# Side-chain swaps in a nanobody against a bacterial GIY-YIG nuclease

The target is a bacterial GIY-YIG nuclease family protein, possibly just one domain of it.

Target sequence: MLEPDSAPTCRVYIVELDPAVLSERKFVNANPRYVPGKLCLYVGSTALTPAERFANHRRGHKANRFVTRYGIRLRPDFYRHYPPMGRLEAELTEREAALELRAEGFGVWFNV

Starting nanobody (VHH): EVQLVESGGGLVQAGGSLRLSCVASGITVSTAKLAWYRQPPGNERDWVATIGRDKEYYADSVKGRFTVSRDNAKNTLYLQMNSLEPEDTATYYCWDQFNDIWGQGTLVTVSS

The two are predicted to dock like this:
Amino acid sequence: MLEPDSAPTCRVYIVELDPAVLSERKFVNANPRYVPGKLCLYVGSTALTPAERFANHRRGHKANRFVTRYGIRLRPDFYRHYPPMGRLEAELTEREAALELRAEGFGVWFNV
Amino acid sequence: EVQLVESGGGLVQAGGSLRLSCVASGITVSTAKLAWYRQPPGNERDWVATIGRDKEYYADSVKGRFTVSRDNAKNTLYLQMNSLEPEDTATYYCWDQFNDIWGQGTLVTVSS
């Protein structure tokens, strides 16, 4: 019998990005439903605290380049309802959250 | 125009129950991502519960006592609050995550 792997050590988090990220062709191409004026966001998951992970992004350590260059702040209001979870569940939830937000017209990047 | 209007607050004795309503216009409650927050006197807003399409999430402090739900025919979000404690005293707000719109709040006072 496999235990879920699965001490619930991972958290989904969301970073607000400067709308200057809309100058990035890769970002725009990933967001064909973007509605002007909606927030631009990055969705990730981490075994660190979101604050520690965001700090690592800002210093360029194992970082996503959109977060390094355009990350403004964490948006706990968008993610605090997600409980801690196992790593696989966190990755699936990250994707689901990102796609949900894209469908509502937000500009979103997530870890693929 | 999206608008959220809370009601149902009032004075209740500890151990009692109260149901709050949040009537929405300009959105369809059945497909929205909606939350309840509360602001105790002199304190910051605290998250209480979130309802999405398929899942509900609760803060640990209210789990088992509060239930979030919606009535699609009335386009209304509810918060059923049971086993109320003085620590539940706060102004309660509903929030639409996708549009970043808040209601104006309804005051709940729980007396000992």

The site on the target spans Arg75 to Pro83, a partly helical stretch, along with a helix face carrying Glu100, Leu101 and Glu104 and nearby loop residues such as Lys38. Numbering is sequential along each chain, with no antibody scheme applied.

All structures and outcomes here are computed predictions, not measurements. Each candidate is built from, and compared with, the best design so far, which I call the template.

## 1. Tyr57Pro

The binder with Tyr57Pro is predicted to underperform the template by a wide margin. Tyr57, in CDR2, lies against the target's His81, Tyr82 and Pro83, whereas the proline variant has no reliable placement. Proline removes the broad aromatic face and constrains the backbone, and either could be responsible.

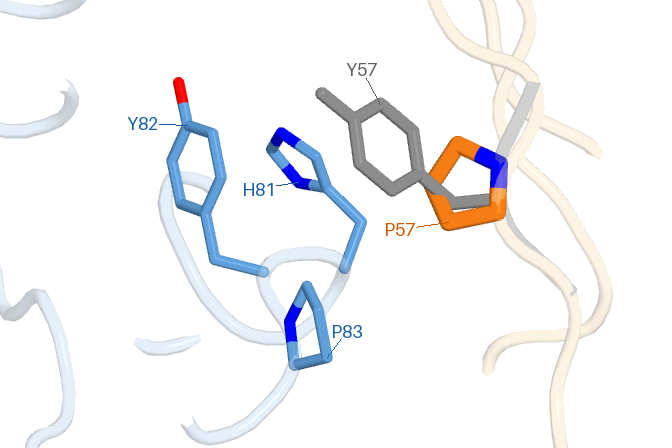
Tyr57Pro overlaid on the template's pose, with the old side chain gray, the new one orange, and target His81, Tyr82 and Pro83 blue. Only one of the repeated predictions is pictured each time, with dashes for its possible hydrogen bonds; the discussion ignores those that don't recur across predictions.

## 2. Thr50His

With Thr50His in place, predicted binding is much weaker than for the template. Thr50, also in CDR2, touches the target's His81, as do the binder's Lys33, Trp47 and Tyr57. The variant's docking is uncertain, but a bulkier imidazole plausibly crowds this well-surrounded spot.

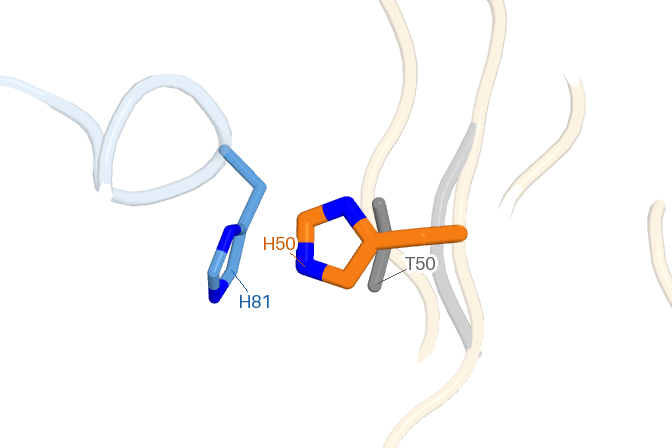
Thr50His overlaid on the template's pose beside target His81.

## 3. Tyr57Asp

Tyr57Asp comes out with severely impaired binding in the model. No dependable complex replaces the tyrosine's contacts with target His81, Tyr82 and Pro83. Aspartate is short, charged and costly to take out of water. Since it restricts the backbone far less than proline, the missing ring looks like the shared problem.

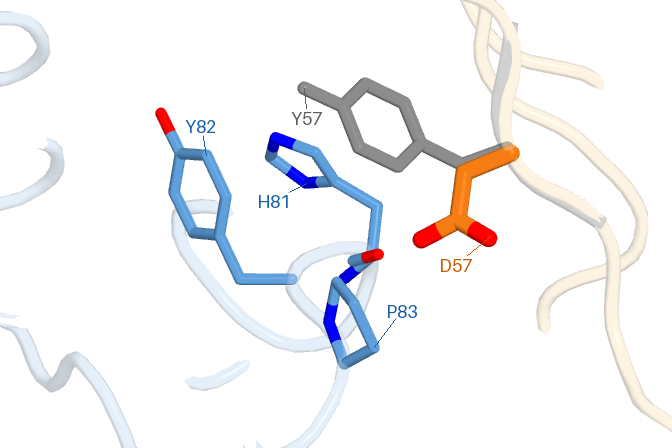
Tyr57Asp overlaid on the template's pose near target His81, Tyr82 and Pro83.

## 4. Asn99Tyr

The Asn99Tyr binder is expected to fall far short of the template. Asn99, in CDR3, only grazes the target's Lys38, yet with tyrosine the binding mode becomes uncertain. That faint contact doesn't explain so large a loss. The ring may lack room, or the asparagine may help shape the loop.

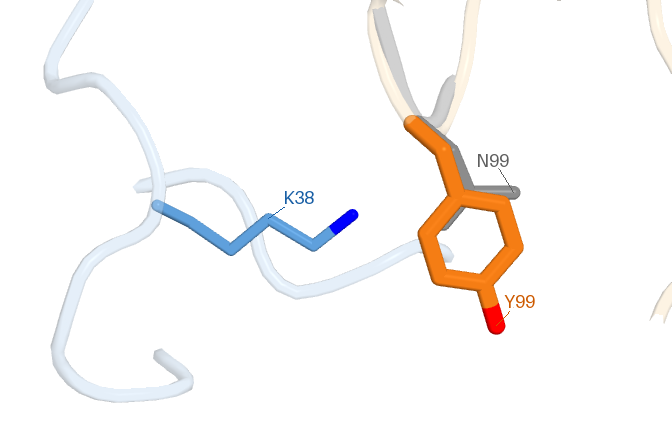
Asn99Tyr overlaid on the template's pose beside target Lys38.

## 5. Thr50Asp

With Thr50Asp, computed binding is far weaker than the template's. The threonine's contact with target His81 gives way to an unresolved complex. Aspartate can pair with histidine in principle, but here it may bury a charge without a well-placed partner. It is close to threonine in size, so bulk is probably not the only constraint.

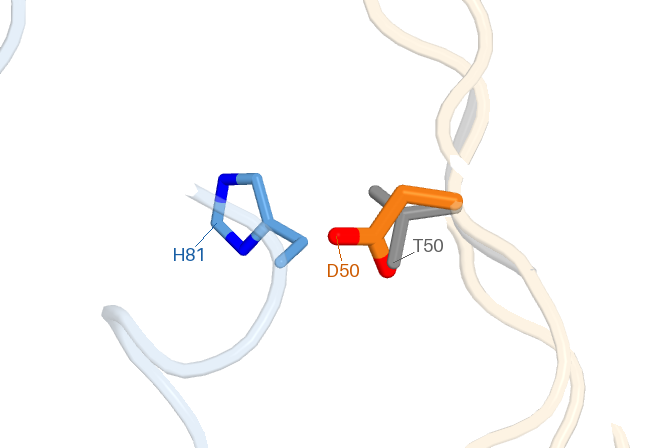
Thr50Asp overlaid on the template's pose next to target His81.

## 6. Phe98Leu

The model gives Phe98Leu sharply impaired binding. Phe98, in CDR3, rests against the target's Glu100, Leu101 and Glu104 while its backbone hydrogen-bonds to Lys38. The leucine variant cannot be placed with confidence. Glutamates have nonpolar stems, and together with Leu101 these may form a surface that a flat ring covers better than a branched chain.

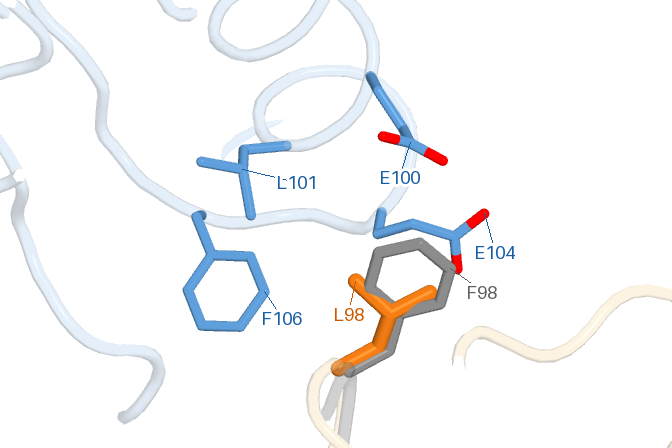
Phe98Leu with target Glu100, Leu101, Glu104 and Phe106.

## 7. Gln97Leu and Phe98Leu

The binder with Gln97Leu and Phe98Leu is predicted to do far worse than the template. Gln97, in CDR3, normally leans on the target's Phe78, while Phe98 covers the helix face. The pair leaves no trustworthy docking. Phe98Leu does that alone, so all we learn about leucine at 97 is that it offers no rescue.

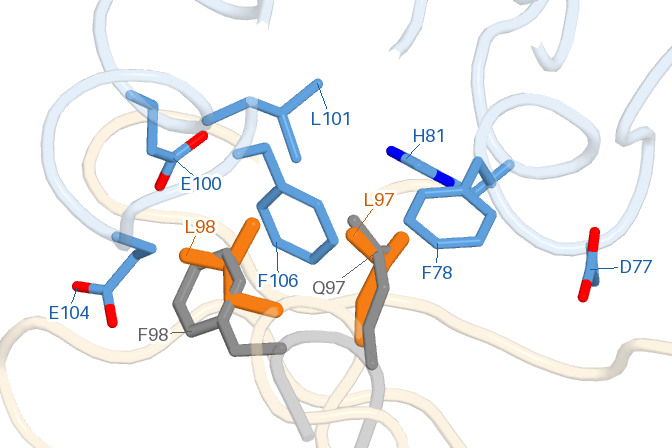
Gln97Leu and Phe98Leu near target Phe78, His81, Glu100, Leu101 and Glu104.

## 8. Phe98Asp

With Phe98Asp in place, modelled binding is much weaker than for the template, and the binder has no clear position. The swap removes the ring from target Leu101 and would put a carboxylate beside Glu100 and Glu104. Charge repulsion probably compounds the loss of nonpolar contact.

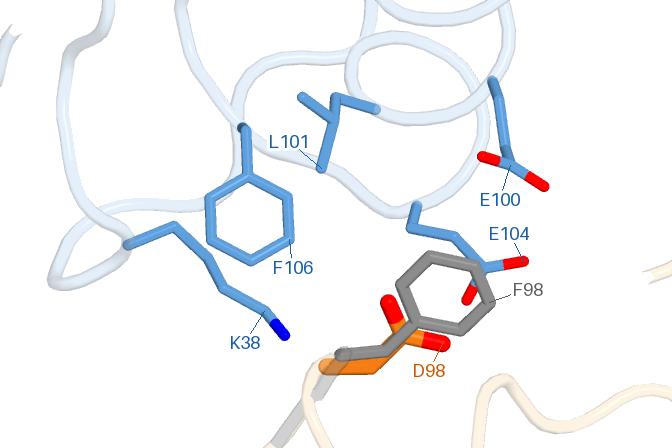
Phe98Asp overlaid on the template's pose near target Lys38, Glu100, Leu101 and Glu104.

## 9. Tyr57Trp

Tyr57Trp yields improved binding in the prediction. Tryptophan keeps the contacts with target His81 and Tyr82 but gives up Pro83, so the gain doesn't come from reaching more residues. Its larger indole may cover His81 more effectively, consistent with the poor results for proline and aspartate. This candidate becomes the template.

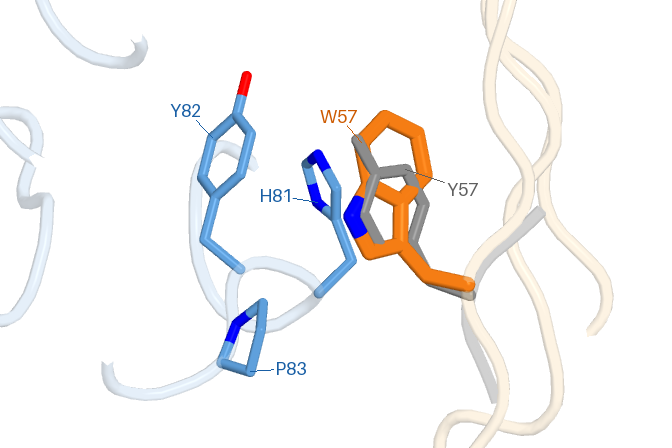
Tyr57Trp with target His81, Tyr82 and Pro83.

## 10. Phe98Ile

The Phe98Ile binder is predicted to trail the new template badly. In this template, Phe98 touches target Phe106 as well as Glu100, Leu101 and Glu104. Isoleucine retains the backbone hydrogen bond to Lys38, but its side chain reaches only Glu104. The backbone bond apparently cannot make up for the lost coverage.

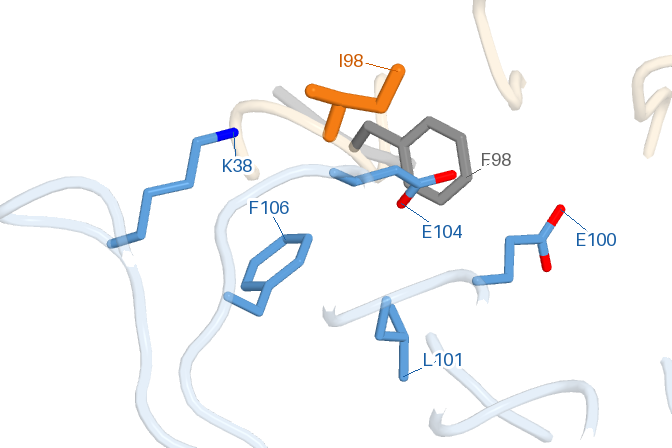
Phe98Ile among target Lys38, Glu100, Leu101, Glu104 and Phe106.

## 11. Phe98Met

With Phe98Met, expected binding is far weaker than for the template. Methionine also keeps the backbone bond to target Lys38 and the Glu104 contact while losing Glu100, Leu101 and Phe106. Elsewhere, the binder's Trp57 slips off target Tyr82. Even a long, flexible hydrophobe seems unable to stand in for the ring.

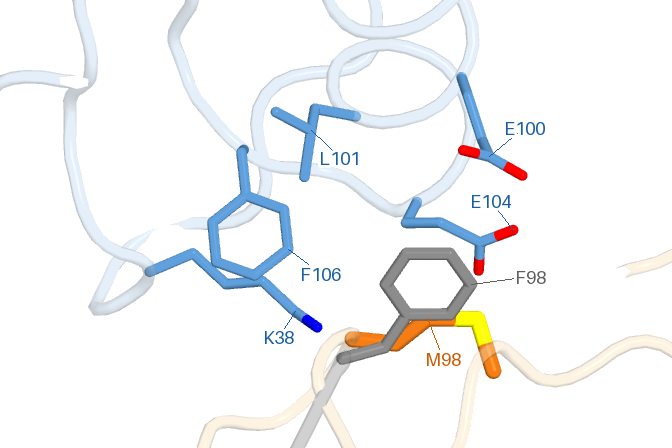
Phe98Met among target Lys38, Glu100, Leu101, Glu104 and Phe106.

## 12. Trp95Phe

For Trp95Phe, the model reports improved binding. Trp95, in CDR3, touches the target's Asp77, and phenylalanine keeps that contact while adding Phe78. The binder's framework Tyr37 now meets Asp77 and hydrogen-bonds to its backbone, and the binder's Asp100 picks up Phe78, although Trp57 loses Tyr82.

The smaller ring may let the neighboring residues settle closer to the target. The template now carries Tyr57Trp and Trp95Phe.

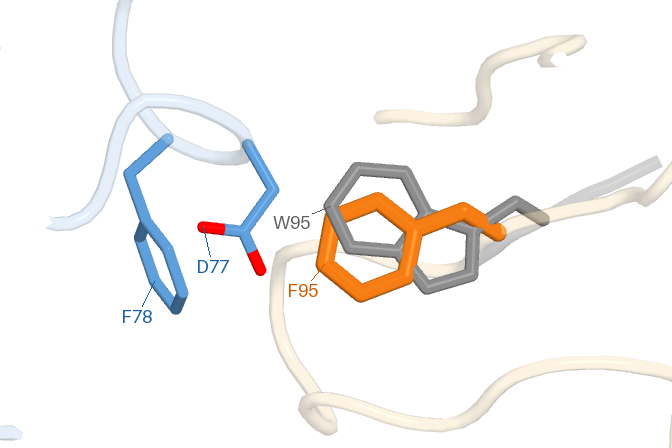
Trp95Phe with target Asp77 and Phe78.

## 13. Arg53Lys and Glu56Leu

The binder with Arg53Lys and Glu56Leu is predicted to outbind the template. Neither CDR2 position holds a lasting contact with the target before or after, so direct contacts don't explain the gain. A change in loop shape or the removal of a negative charge could contribute, but neither swap is tested alone. Both join the template.

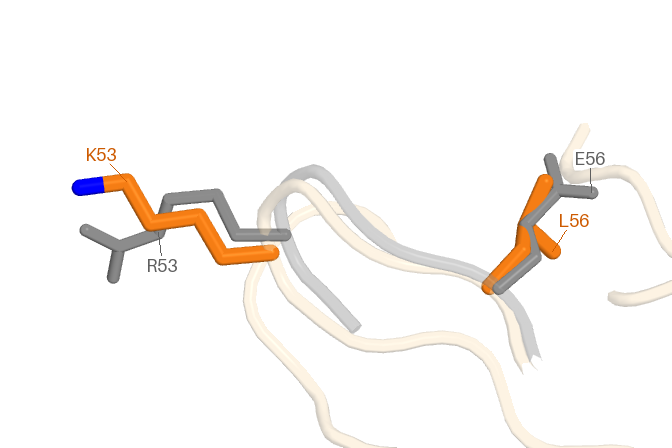
Arg53Lys and Glu56Leu, with no target residue near enough to draw.

## 14. Phe98Ala

With Phe98Ala in place, predicted binding is far below the template's, and no convincing complex emerges. A methyl group cannot span target Glu100, Leu101 and Glu104 as the ring does. Alanine adds neither charge nor bulk, which suggests that losing the ring is damaging in itself.

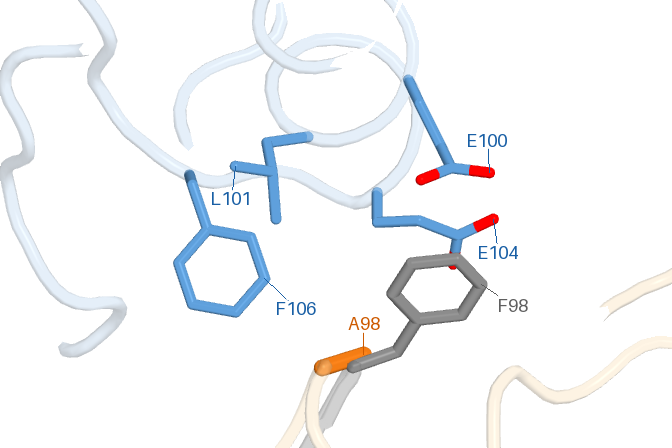
Phe98Ala overlaid on the template's pose near target Glu100, Leu101, Glu104 and Phe106.

## 15. Thr50Ile and Asn99Ile

Together, Thr50Ile and Asn99Ile give heavily impaired binding in the model. The template's Thr50 touches target His81 and its Asn99 brushes Lys38, but the variant's placement is unreliable. Isoleucine keeps threonine's branching while dropping its hydroxyl, and it removes asparagine's amide. Both positions have already proved sensitive, so either swap could be at fault.

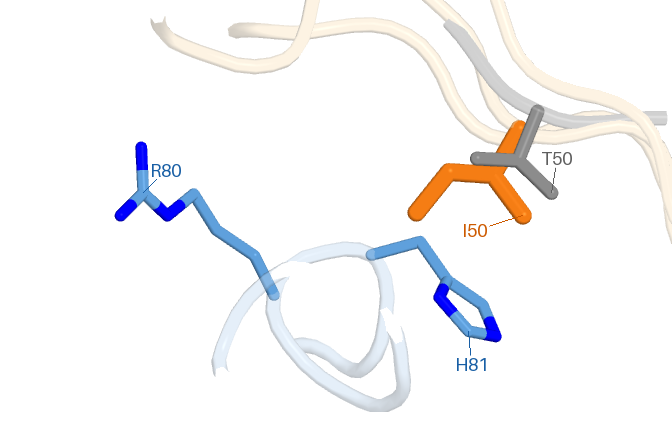
Thr50Ile overlaid on the template's pose near target Arg80 and His81.

## 16. Trp57Asn and Asp100Trp

The binder with Trp57Asn and Asp100Trp is expected to underperform the template greatly, and it finds no well-defined fit. Asparagine takes the aromatic cover off target His81. In CDR3, tryptophan removes the carboxylate that forms a salt bridge with target Arg75, and adds bulk where Asp100 touches Leu39 and Phe78. Either change could account for the result.

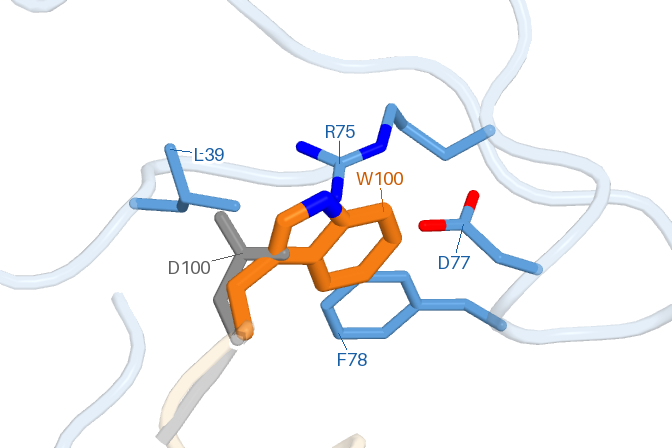
Asp100Trp overlaid on the template's pose near target Leu39, Arg75, Asp77 and Phe78.

## 17. Asp100Glu

With Asp100Glu, computed binding is weaker than for the template. The glutamate keeps the salt bridge to target Arg75 and the contacts with Leu39 and Phe78, and it even escapes the nearby negative charge of Asp77.

The cost appears elsewhere. The binder's Tyr37 shifts to target Arg80, losing its contact and hydrogen bond with Asp77, and Gln97 loses a hydrogen bond to the backbone of target Phe78. The extra methylene seems to nudge the interface out of alignment.

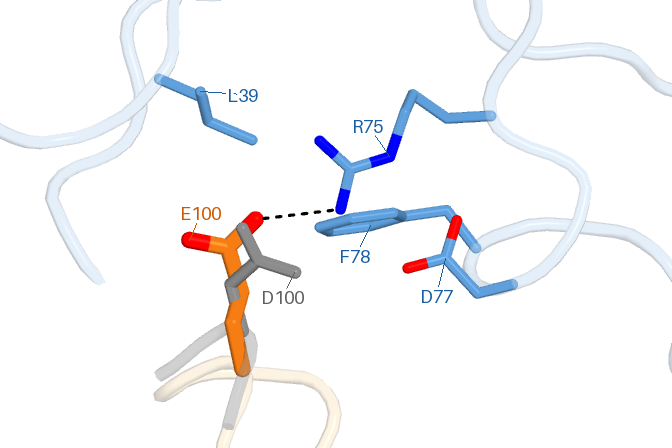
Asp100Glu with target Leu39, Arg75, Asp77 and Phe78.

## 18. Phe98Leu

On the current template, Phe98Leu again gives severely impaired binding in the model. Phe98's contacts with the target helix and its backbone bond to Lys38 give way to an uncertain docking. The gains made elsewhere apparently don't make the ring dispensable.

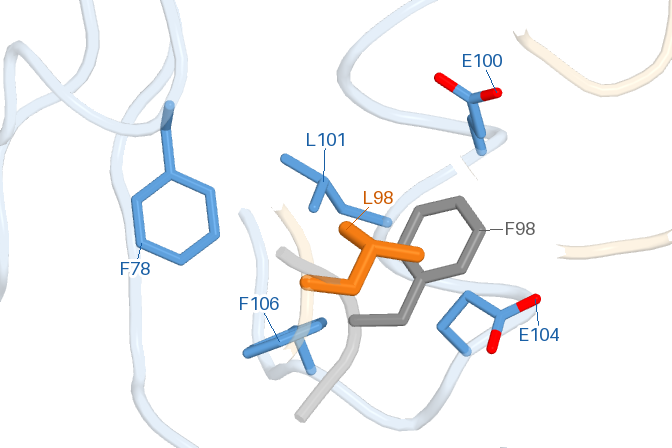
Phe98Leu near target Phe78, Glu100, Leu101, Glu104 and Phe106.

## The resulting design

The best design overall is candidate 13, carrying Arg53Lys, Glu56Leu, Tyr57Trp and Trp95Phe. It is predicted to bind far better than the starting nanobody, with a confidently modelled interface.

Final sequence: EVQLVESGGGLVQAGGSLRLSCVASGITVSTAKLAWYRQPPGNERDWVATIGKDKLWYADSVKGRFTVSRDNAKNTLYLQMNSLEPEDTATYYCFDQFNDIWGQGTLVTVSS

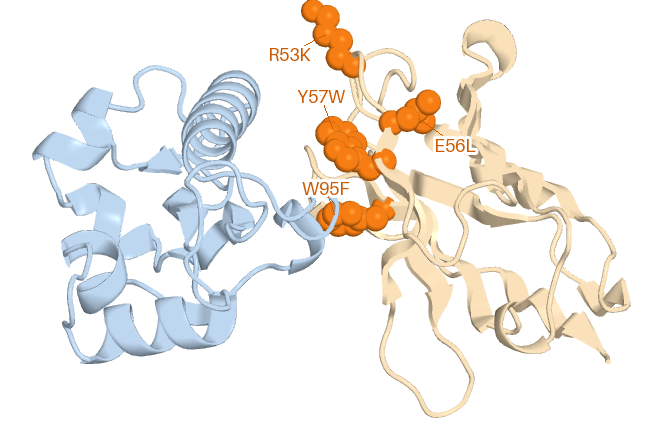
The final complex, with the target pale blue, the binder pale orange, and side chains that differ from the start as orange spheres.

## What this target wants from a binder

At the target's Glu100, Leu101 and Glu104, the predictions favor phenylalanine at binder position 98, with its backbone bonded to Lys38. Leucine, isoleucine, methionine, alanine and aspartate all fare far worse, and other aromatics are untested.

Around target His81, they favor a large aromatic at 57, tryptophan over tyrosine, with threonine at 50 and Trp47 alongside. In the final model, the binder's Lys33 hydrogen-bonds to His81 and Tyr82 and forms a salt bridge with target Glu100. Further salt bridges join binder Asp46 to target Arg80 and binder Lys55 to target Glu96, though none of these residues is varied.

Near target Arg75, Asp77 and Phe78, they favor a compact fit: phenylalanine over tryptophan at 95, and aspartate over glutamate at 100. That combination accompanies hydrogen bonds from the binder's Tyr37 and Gln97 to the target backbone. Lys53 and Leu56 are favored as a pair, for reasons that remain unclear.

The swaps to avoid, going by the predictions, are those that remove the ring at 57 or 98, put histidine or aspartate at 50, or replace the lightly engaged Asn99 with tyrosine.